The target is a PepSY domain-containing protein from Arenimonas: MNLRHTPLALVLVLAAGSVAAQSVNGPADVESKLRAAGYTEVRDVEFDDGLWEAEVRAADGRWHDVAIVAADGELLDARGGRPLLTAAEITARLQAAGYATITDLELDDAIWEADAVAADGRRVEIRLNGHTGAVIDVEDDR
The binder is a nanobody of 114 residues, and this is the starting design: QVQLVESGGGLVQAEGSLRLSCLVSGDIFTNNEVGWYRQAPGKQREFVARIRRRGRISYADSVRGRFTISKDNSKKTLYLQMGSLQPEDTAVYYCRLKSSERYWGQGTQVTVSS

The predicted pose of the binder on its target:
């Protein structure tokens, strides 16, 4: 691709790539995405089971935890004003997805966590997007 | 007010063992993630081991099989049993508790001589 000859029409069409959900592949991507979302400072970036986690400094100067779903780049921020699903809504979604024996359901910032029995009988720990109810990660329970 | 106090560091010969302790003040110990991190001279702080809020244990590859993390909720104490220590394990070791915020201890020095 010759950058010196990129016409404006190509920019118009190819800008759709930046609109699509994109995976987040490293700490630099995390920092860039969080700064673009308006946080002034980012620290302690680490990856944990499908999530990029970080501390951010909000406009009021306070630090708090946020996460970015690695697969699609979605920002999870309990202090960001988006509504969170209730425990009942999360339970219903897990039951509809075939999970049974849902216990220890707990909200941690913008992430729901639960213990459950998967359809194949495995005991699992599940993390869900608190805004959408989408499953982020499923781990065998120890 | 949450405070984390590490202890148990010191000087040890290669292949030796140490046990670190981290006493956490406050009621948030039992239900939150706790872990150990370390920082060697001239390097960034790195993950060593953690116990997630729900009990899952993870280790850095460099310590798996040599280190064991555990906790005692009644004593509000996090432990790290370190075996088969090598000079590369020399670092300041930090205890962390993670809730909606991250709380760090002051660190304890571990020095492994050859």
């Amino acid at each position: 691709m010759n950058l010196r000859h990129t016409p404006l029409a190509l920019v118009l069409v190819l800008a759709a790539g930046s609109v699509a959900a994109q995976s987040v592949n490293g700490p630099a991507d995390v920092e860039s995405k969080l700064r673009a979302a308006g946080y002034t400072e980012v620290r302690d970036v680490e990856f944990d089971d499908g999530l990029w986690e970080a501390e951010v400094r909000a406009a009021d100067g306070r630090w708090h935890d946020v996460a970015i779903v690695a697969a699609d780049g979605e920002l999870l921020d309990a202090r960001g004003g988006r509504p969170l699903l209730t425990a009942a809504e999360i339970t219903a979604r897990l039951q509809a997805a075939g999970y049974a024996t849902i216990t220890d359901l707990e909200l941690d910032d913008a992430i729901w966590e639960a213990d459950a029995v998967a359809a194949d009988g495995r005991r699992v720990e599940i993390r869900l997007n608190g805004h959408t109810g989408a499953v982020i990660d499923v781990e065998d329970d120890r | 007010q949450v405070q984390l106090v590490e202890s148990g560091g010191g000087l040890v010969q290669a292949e030796g063992s140490l046990r670190l302790s981290c006493l956490v003040s406050g009621d948030i110990f039992t239900n939150n993630e706790v872990g150990w991190y370390r920082q060697a001279p001239g390097k960034q702080r790195e993950f060593v081991a953690r116990i997630r809020r729900r009990g899952r244990i993870s280790y850095a590859d460099s310590v798996r099989g040599r280190f064991t993390i555990s906790k005692d909720n009644s004593k509000k104490t996090l432990y790290l049993q370190m075996g088969s220590l090598q000079p590369e394990d020399t670092a300041v070791y930090y205890c962390r508790l993670k809730s909606s915020e991250r709380y760090w201890g002051q660190g304890t020095q571990v020095t492994v001589s050859s």

The site on the target is strongly acidic. Its strands supply Glu46, Asp48, Glu53, Glu55, Asp65, Glu106, Asp108, Glu113, Asp115 and Glu125, and its loops add Asp44, Asp49, Asp104 and Asp109. A smaller patch is different, with Arg62, Trp63, His64 and Arg79.

The nanobody meets this surface with many basic side chains. In CDR2, Arg50 forms a salt bridge with target Glu46, Arg52 with Asp48 and Asp49, Arg53 with Glu106 and Asp108, and Arg54 with Glu106, Asp115 and Glu125. In CDR3, Arg96, Lys98 and Arg102 pair with target Glu46, Glu53 and Asp65, while framework Arg45 pairs with Asp44. Glu33 in CDR1 is an exception, an acid close to target Glu46 and Asp48. Both chains are numbered sequentially.

Structures and outcomes alike are computed: a prediction model's view of the interface, not a laboratory assay, decides whether each step counts as better or worse. Every step starts from the running best.

## Step 1: Arg54 to Lys, Glu101 to Phe

Together, these mutations are predicted to destabilize the complex, and the running best stays. Arg54, in CDR2, hydrogen-bonds to the backbone of target Asp104, lies against Glu113 and Ala114, and forms salt bridges with three acids. Glu101, in CDR3, has no steady target contact. The variant is not placed confidently, so its new contacts can't be read. Lysine keeps the positive charge but has a smaller polar head than arginine, which may serve so many partners less well; the share of Phe101 is unknown.

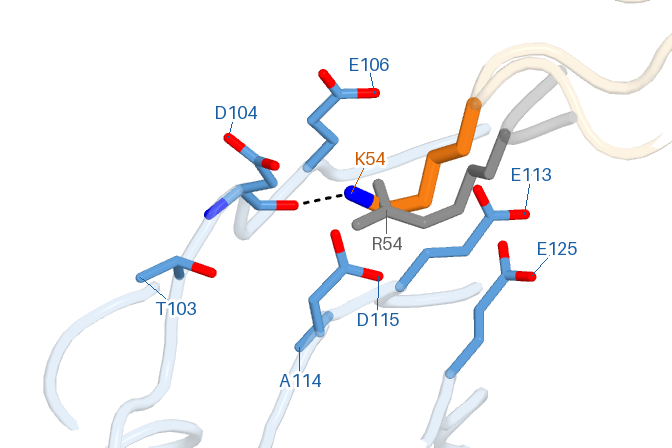
Nanobody Arg54 to Lys, with the old side chain in gray, the new one in orange and target residues, including Asp104, Glu113 and Asp115, in blue. These views use one predicted model apiece and draw its polar contacts as dashes; only those that persist from model to model count as bonds in the text.

## Step 2: Arg52 to Tyr, Glu101 to Phe

Predicted affinity is lower for this pair, so the running best is unchanged. CDR2 Arg52 forms salt bridges with target Asp48 and Asp49, though it also sits near the like-charged Arg127. Tyrosine gives up the charge and therefore those salt bridges, a plausible cost. The model offers no reliable placement, and the two mutations can't be separated here.

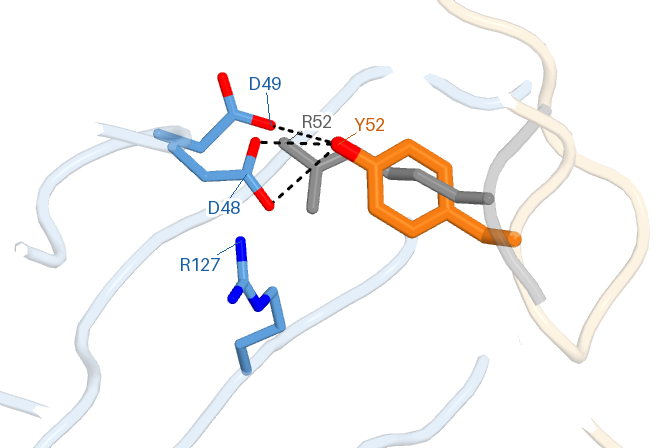
Nanobody Arg52 to Tyr, shown with target Asp48, Asp49 and Arg127.

## Step 3: Tyr59 to Asn, Glu101 to Phe

This combination is expected to reduce affinity and is not carried forward. Neither Tyr59, at the end of CDR2, nor Glu101 has a steady contact with the target beforehand, and the variant's own pose is uncertain. The contacts don't explain the result.

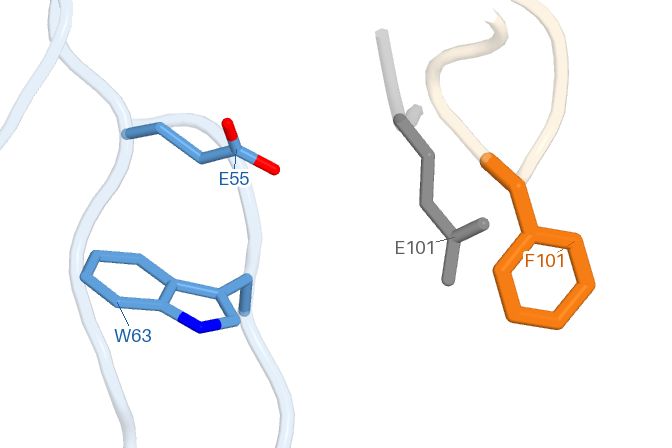
Nanobody Glu101 to Phe, shown with target Glu55 and Trp63.

## Step 4: Arg52 to Gly, Arg53 to His

The model predicts a less stable complex with these two mutations, and the running best stands. Both positions are in CDR2. Arg52 pairs with target Asp48 and Asp49; Arg53 pairs with Glu106 and Asp108 and lies against both. Glycine has no side chain to reach an acid, and histidine is smaller than arginine and usually neutral. Losing positive charge against an acidic surface is a likely reason, although no confident placement shows what replaces it.

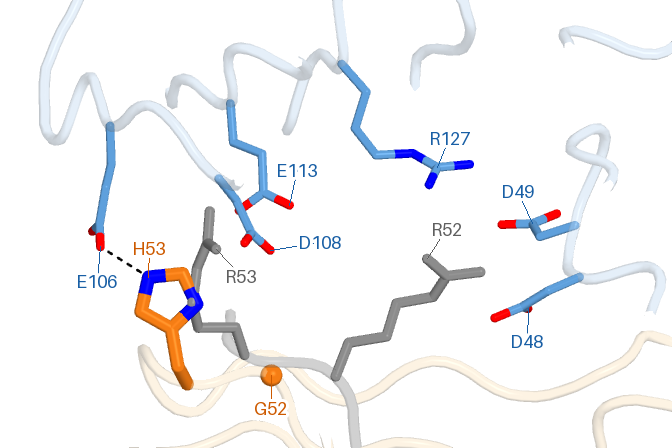
Nanobody Arg52 to Gly and Arg53 to His, shown with target Asp48, Asp49, Glu106 and Asp108.

## Step 5: Ile57 to Trp, Glu101 to Phe

With both mutations in place, predicted affinity is lower; the running best remains. Ile57, in CDR2, makes no steady target contact, and neither does Glu101. Two larger aromatic side chains arrive, but the model can't settle where they go. Nothing in the contacts accounts for the drop.

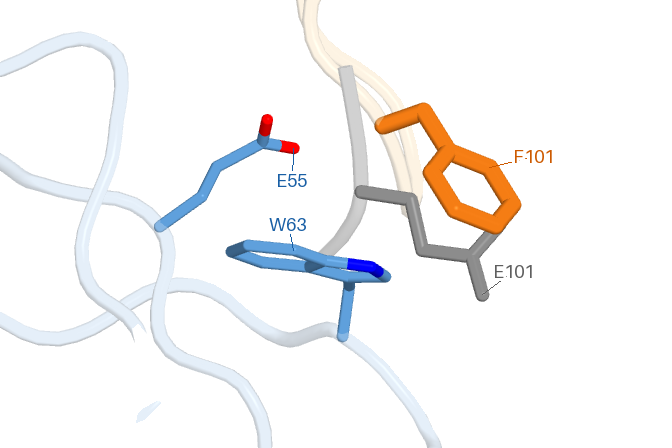
Nanobody Glu101 to Phe, shown with target Glu55 and Trp63.

## Step 6: Ser99 to Asp, Glu101 to Phe

This CDR3 pair is predicted to destabilize the complex, leaving the running best as it was. Ser99 only grazes target Asp65, and Glu101 has no steady partner. An aspartate at 99 may sit poorly beside Asp65, since like charges repel, but the uncertain pose leaves that untested.

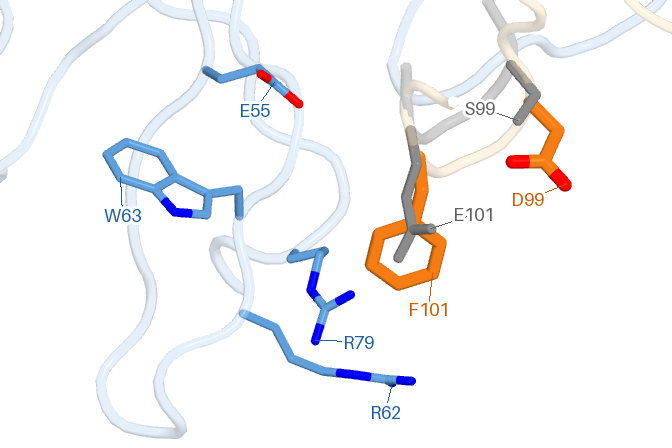
Nanobody Ser99 to Asp and Glu101 to Phe, shown with target Glu55, Arg62, Trp63 and Arg79.

## Step 7: Glu33 to Gln, Arg52 to Tyr

Here the complex is predicted to be more stable, and the pair becomes the new running best. Glu33, in CDR1, had been an acid facing target Glu46 and Asp48; neutral Gln33 makes only slight contact with Asp48. Tyr52 exchanges arginine's salt bridges for hydrogen bonds to Asp48 and Asp49, and rests against Asp48. Arg54 loses its salt bridge with Glu125. Relief of like-charge repulsion is a reasonable inference, but neither mutation has been tried alone.

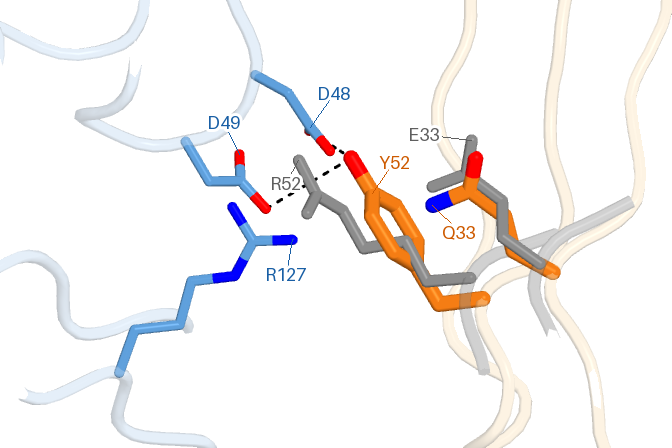
Nanobody Glu33 to Gln and Arg52 to Tyr, shown with target Asp48, Asp49 and Arg127.

## Step 8: Ser100 to Gly

This single mutation is expected to enhance affinity, and it is carried forward. Ser100, in CDR3, had just brushed target Asp65; Gly100 forms a backbone-to-backbone hydrogen bond with it. Nearby, Lys98 now also lies against Asp65, and Glu101 gains a salt bridge with Arg79. In CDR2, Tyr52 loses its hydrogen bond to Asp49, while Arg54 and Arg56 lose contact with Glu125. Glycine's backbone is more flexible than serine's, which may let the loop settle closer here.

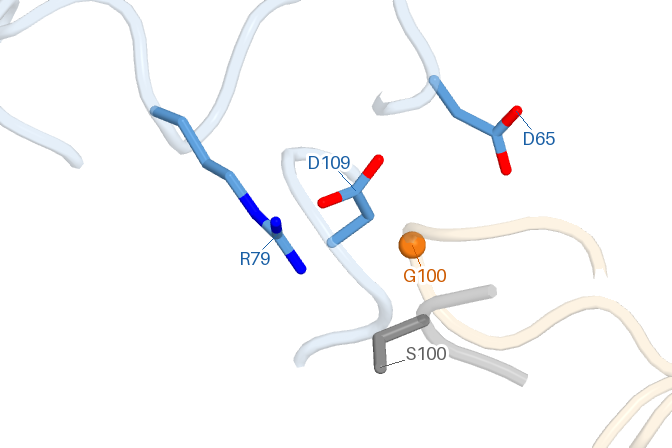
Nanobody Ser100 to Gly, shown with target Asp65, Arg79 and Asp109.

## Step 9: Glu101 to Phe

Alone, this mutation is predicted to destabilize the complex strongly, and the running best holds. Glu101 now forms salt bridges with target Arg62 and Arg79. Phenylalanine has no charge to keep them, which probably contributes to the loss. Its own position is not predicted with confidence.

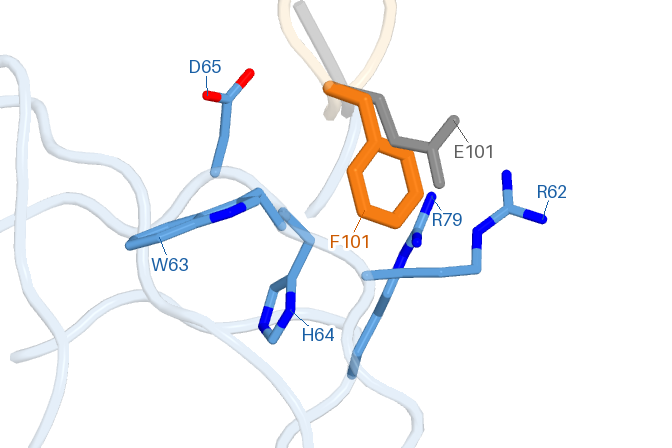
Nanobody Glu101 to Phe, with the variant laid onto the earlier design's pose, near target Arg62, His64 and Arg79.

## Step 10: Arg54 to Gly

Predicted affinity is much lower, and the mutation is dropped. In the running best, Arg54 hydrogen-bonds to the backbone of target Asp104, lies against Glu113, and forms salt bridges with Glu113 and Asp115. Glycine has no side chain to do any of this, the likely reason for the large fall. The model no longer finds a dependable pose.

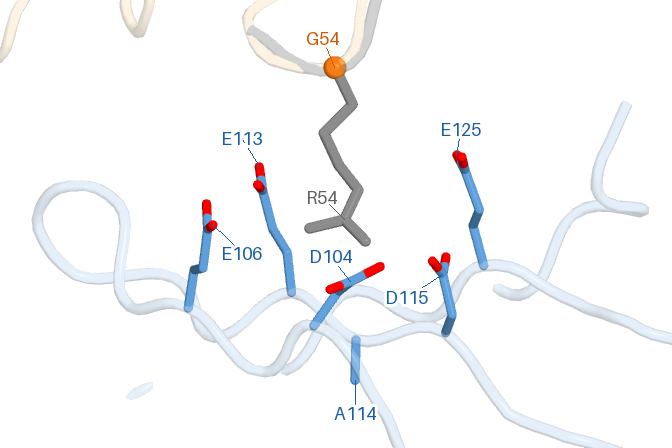
Nanobody Arg54 to Gly, with the variant laid onto the earlier design's pose, near target Asp104, Glu113 and Asp115.

## Step 11: Arg54 to His

Histidine at the same position is also expected to reduce affinity greatly, so Arg54 stays. The contacts at stake are those of the previous step. Histidine retains a polar ring, but it is shorter than arginine and usually uncharged, so it is probably a poor substitute among these acids. Again, the placement is unreliable.

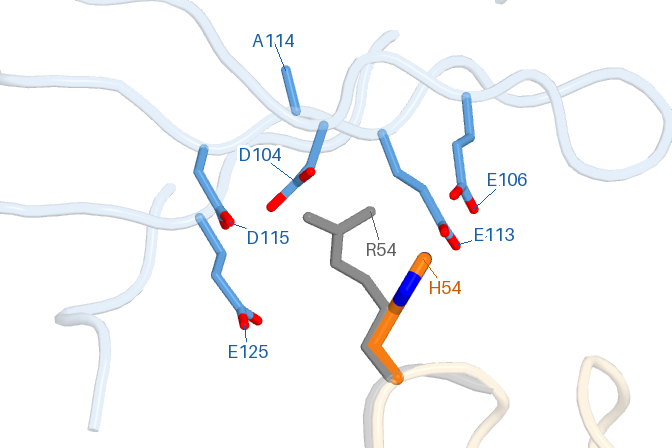
Nanobody Arg54 to His, with the variant laid onto the earlier design's pose, near target Asp104, Glu113 and Asp115.

## Step 12: Thr30 to Ser, Glu101 to Phe

The pair is predicted to destabilize the complex by a wide margin, and the running best is kept. Residue 30, in CDR1, has no steady target contact as threonine or as serine. Phe101 rests against target His64, but the salt bridges of Glu101 with Arg62 and Arg79 are gone. The whole pose shifts, and Arg54 loses its salt bridge with Glu113. Lost charge pairing is the simplest inference.

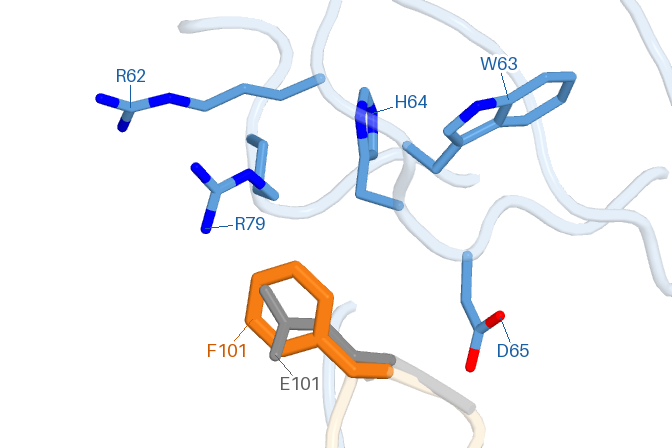
Nanobody Glu101 to Phe, shown with target Arg62, Trp63, His64 and Arg79.

## Step 13: Ser99 to Asp, Glu101 to Phe

In this background the two mutations are predicted to stabilize the complex, and they enter the running best. Phe101 now lies against target Arg62, His64 and Arg79, in place of Glu101's salt bridges. Asp99 lightly touches Arg79, where Ser99 had no steady contact. Tyr37 no longer rests against Glu46. Since Phe101 alone fares far worse in the same background, Asp99 matters to the gain; its negative charge near Arg79 may partly replace that of Glu101. Why the pair fails in the starting design is not clear from the contacts.

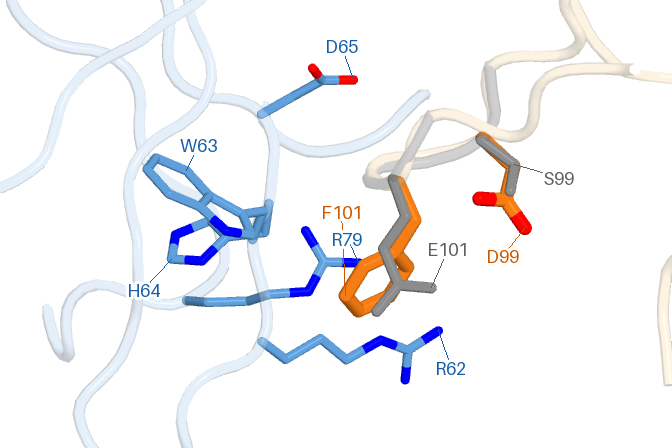
Nanobody Ser99 to Asp and Glu101 to Phe, shown with target Arg62, His64, Asp65 and Arg79.

## Step 14: Tyr52 to Gly, Arg53 to Lys

These CDR2 mutations bring a much lower predicted affinity, and the running best is unchanged. Tyr52 hydrogen-bonds to target Asp48 and lies against it; Arg53 pairs with Glu106 and Glu113 and lies against Asp108. Glycine removes the whole tyrosine side chain, a likely loss, whereas lysine at least keeps its charge. The pose is unsettled, so the damage can't be divided between them.

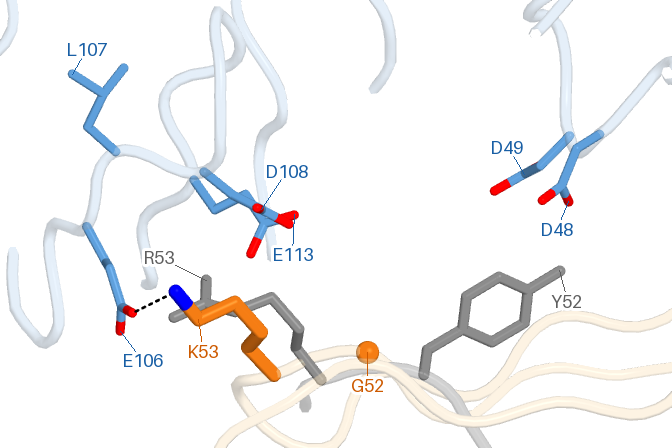
Nanobody Tyr52 to Gly and Arg53 to Lys, shown with target Asp48, Glu106, Asp108 and Glu113.

## Step 15: Arg50 to Asn

This mutation is predicted to weaken the complex severely, and it is not kept. Arg50, in CDR2, forms salt bridges with target Glu46 and Asp48 and lies against Asp48. Asn50, shorter and neutral, has no steady contact. Arg54 regains Glu125 and Arg102 gains Glu46 as salt-bridge partners, yet these don't make up the difference. The lost charge at position 50 is the probable cause.

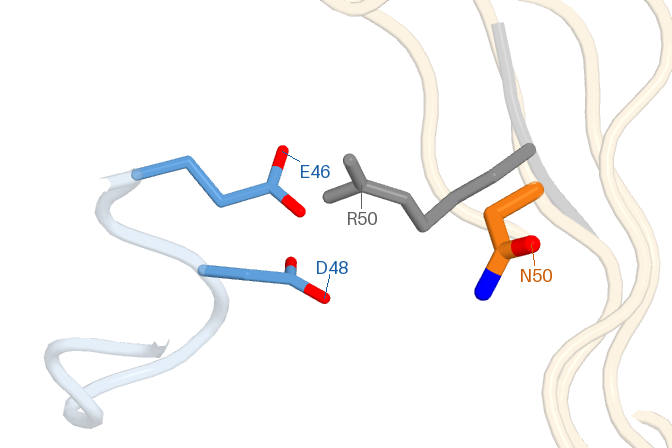
Nanobody Arg50 to Asn, shown with target Glu46 and Asp48.

## The overall best

The design from step 13 is the overall best, with predicted affinity far higher than that of the start. It carries Gln33, Tyr52, Asp99, Gly100 and Phe101: QVQLVESGGGLVQAEGSLRLSCLVSGDIFTNNQVGWYRQAPGKQREFVARIYRRGRISYADSVRGRFTISKDNSKKTLYLQMGSLQPEDTAVYYCRLKDGFRYWGQGTQVTVSS

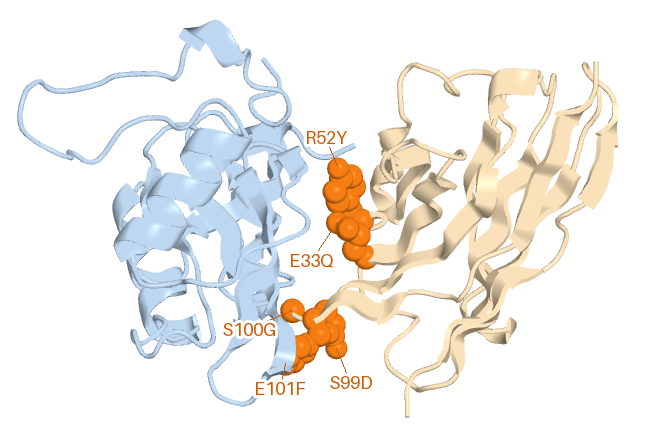
The whole final complex, with the target in pale blue, the binder in pale orange and the side chains that differ from the start as orange spheres.

## What this target wants from a binder

The predictions favor arginines in CDR2 facing the target's acids. Arg50 serves Glu46 and Asp48, and asparagine there is much worse. Arg54 serves Asp104, Glu113 and Asp115; glycine and histidine each fail alone, and lysine fails alongside Phe101. Arg53 is probably valuable too, but its replacements were tried only with glycine at position 52.

Position 52 appears to suit tyrosine, which can hydrogen-bond to Asp48. That gain came together with Gln33, and tyrosine did not help when paired with Phe101 in the starting design. A neutral residue at 33 makes sense beside Glu46 and Asp48, though it is likewise unproven alone.

In CDR3, Gly100 has the clearest support, as a single mutation that brings a backbone hydrogen bond to Asp65. Phe101 suits the patch of Arg62, His64 and Arg79 only with Asp99, and only in the later background. Arg45, Arg96, Lys98 and Arg102 keep salt bridges with target acids throughout the running bests, but were never varied.

What to avoid, on these predictions, is removing positive charge from positions 50 and 54, placing an acid against the acidic strands, or giving up Glu101's charge without Asp99 nearby.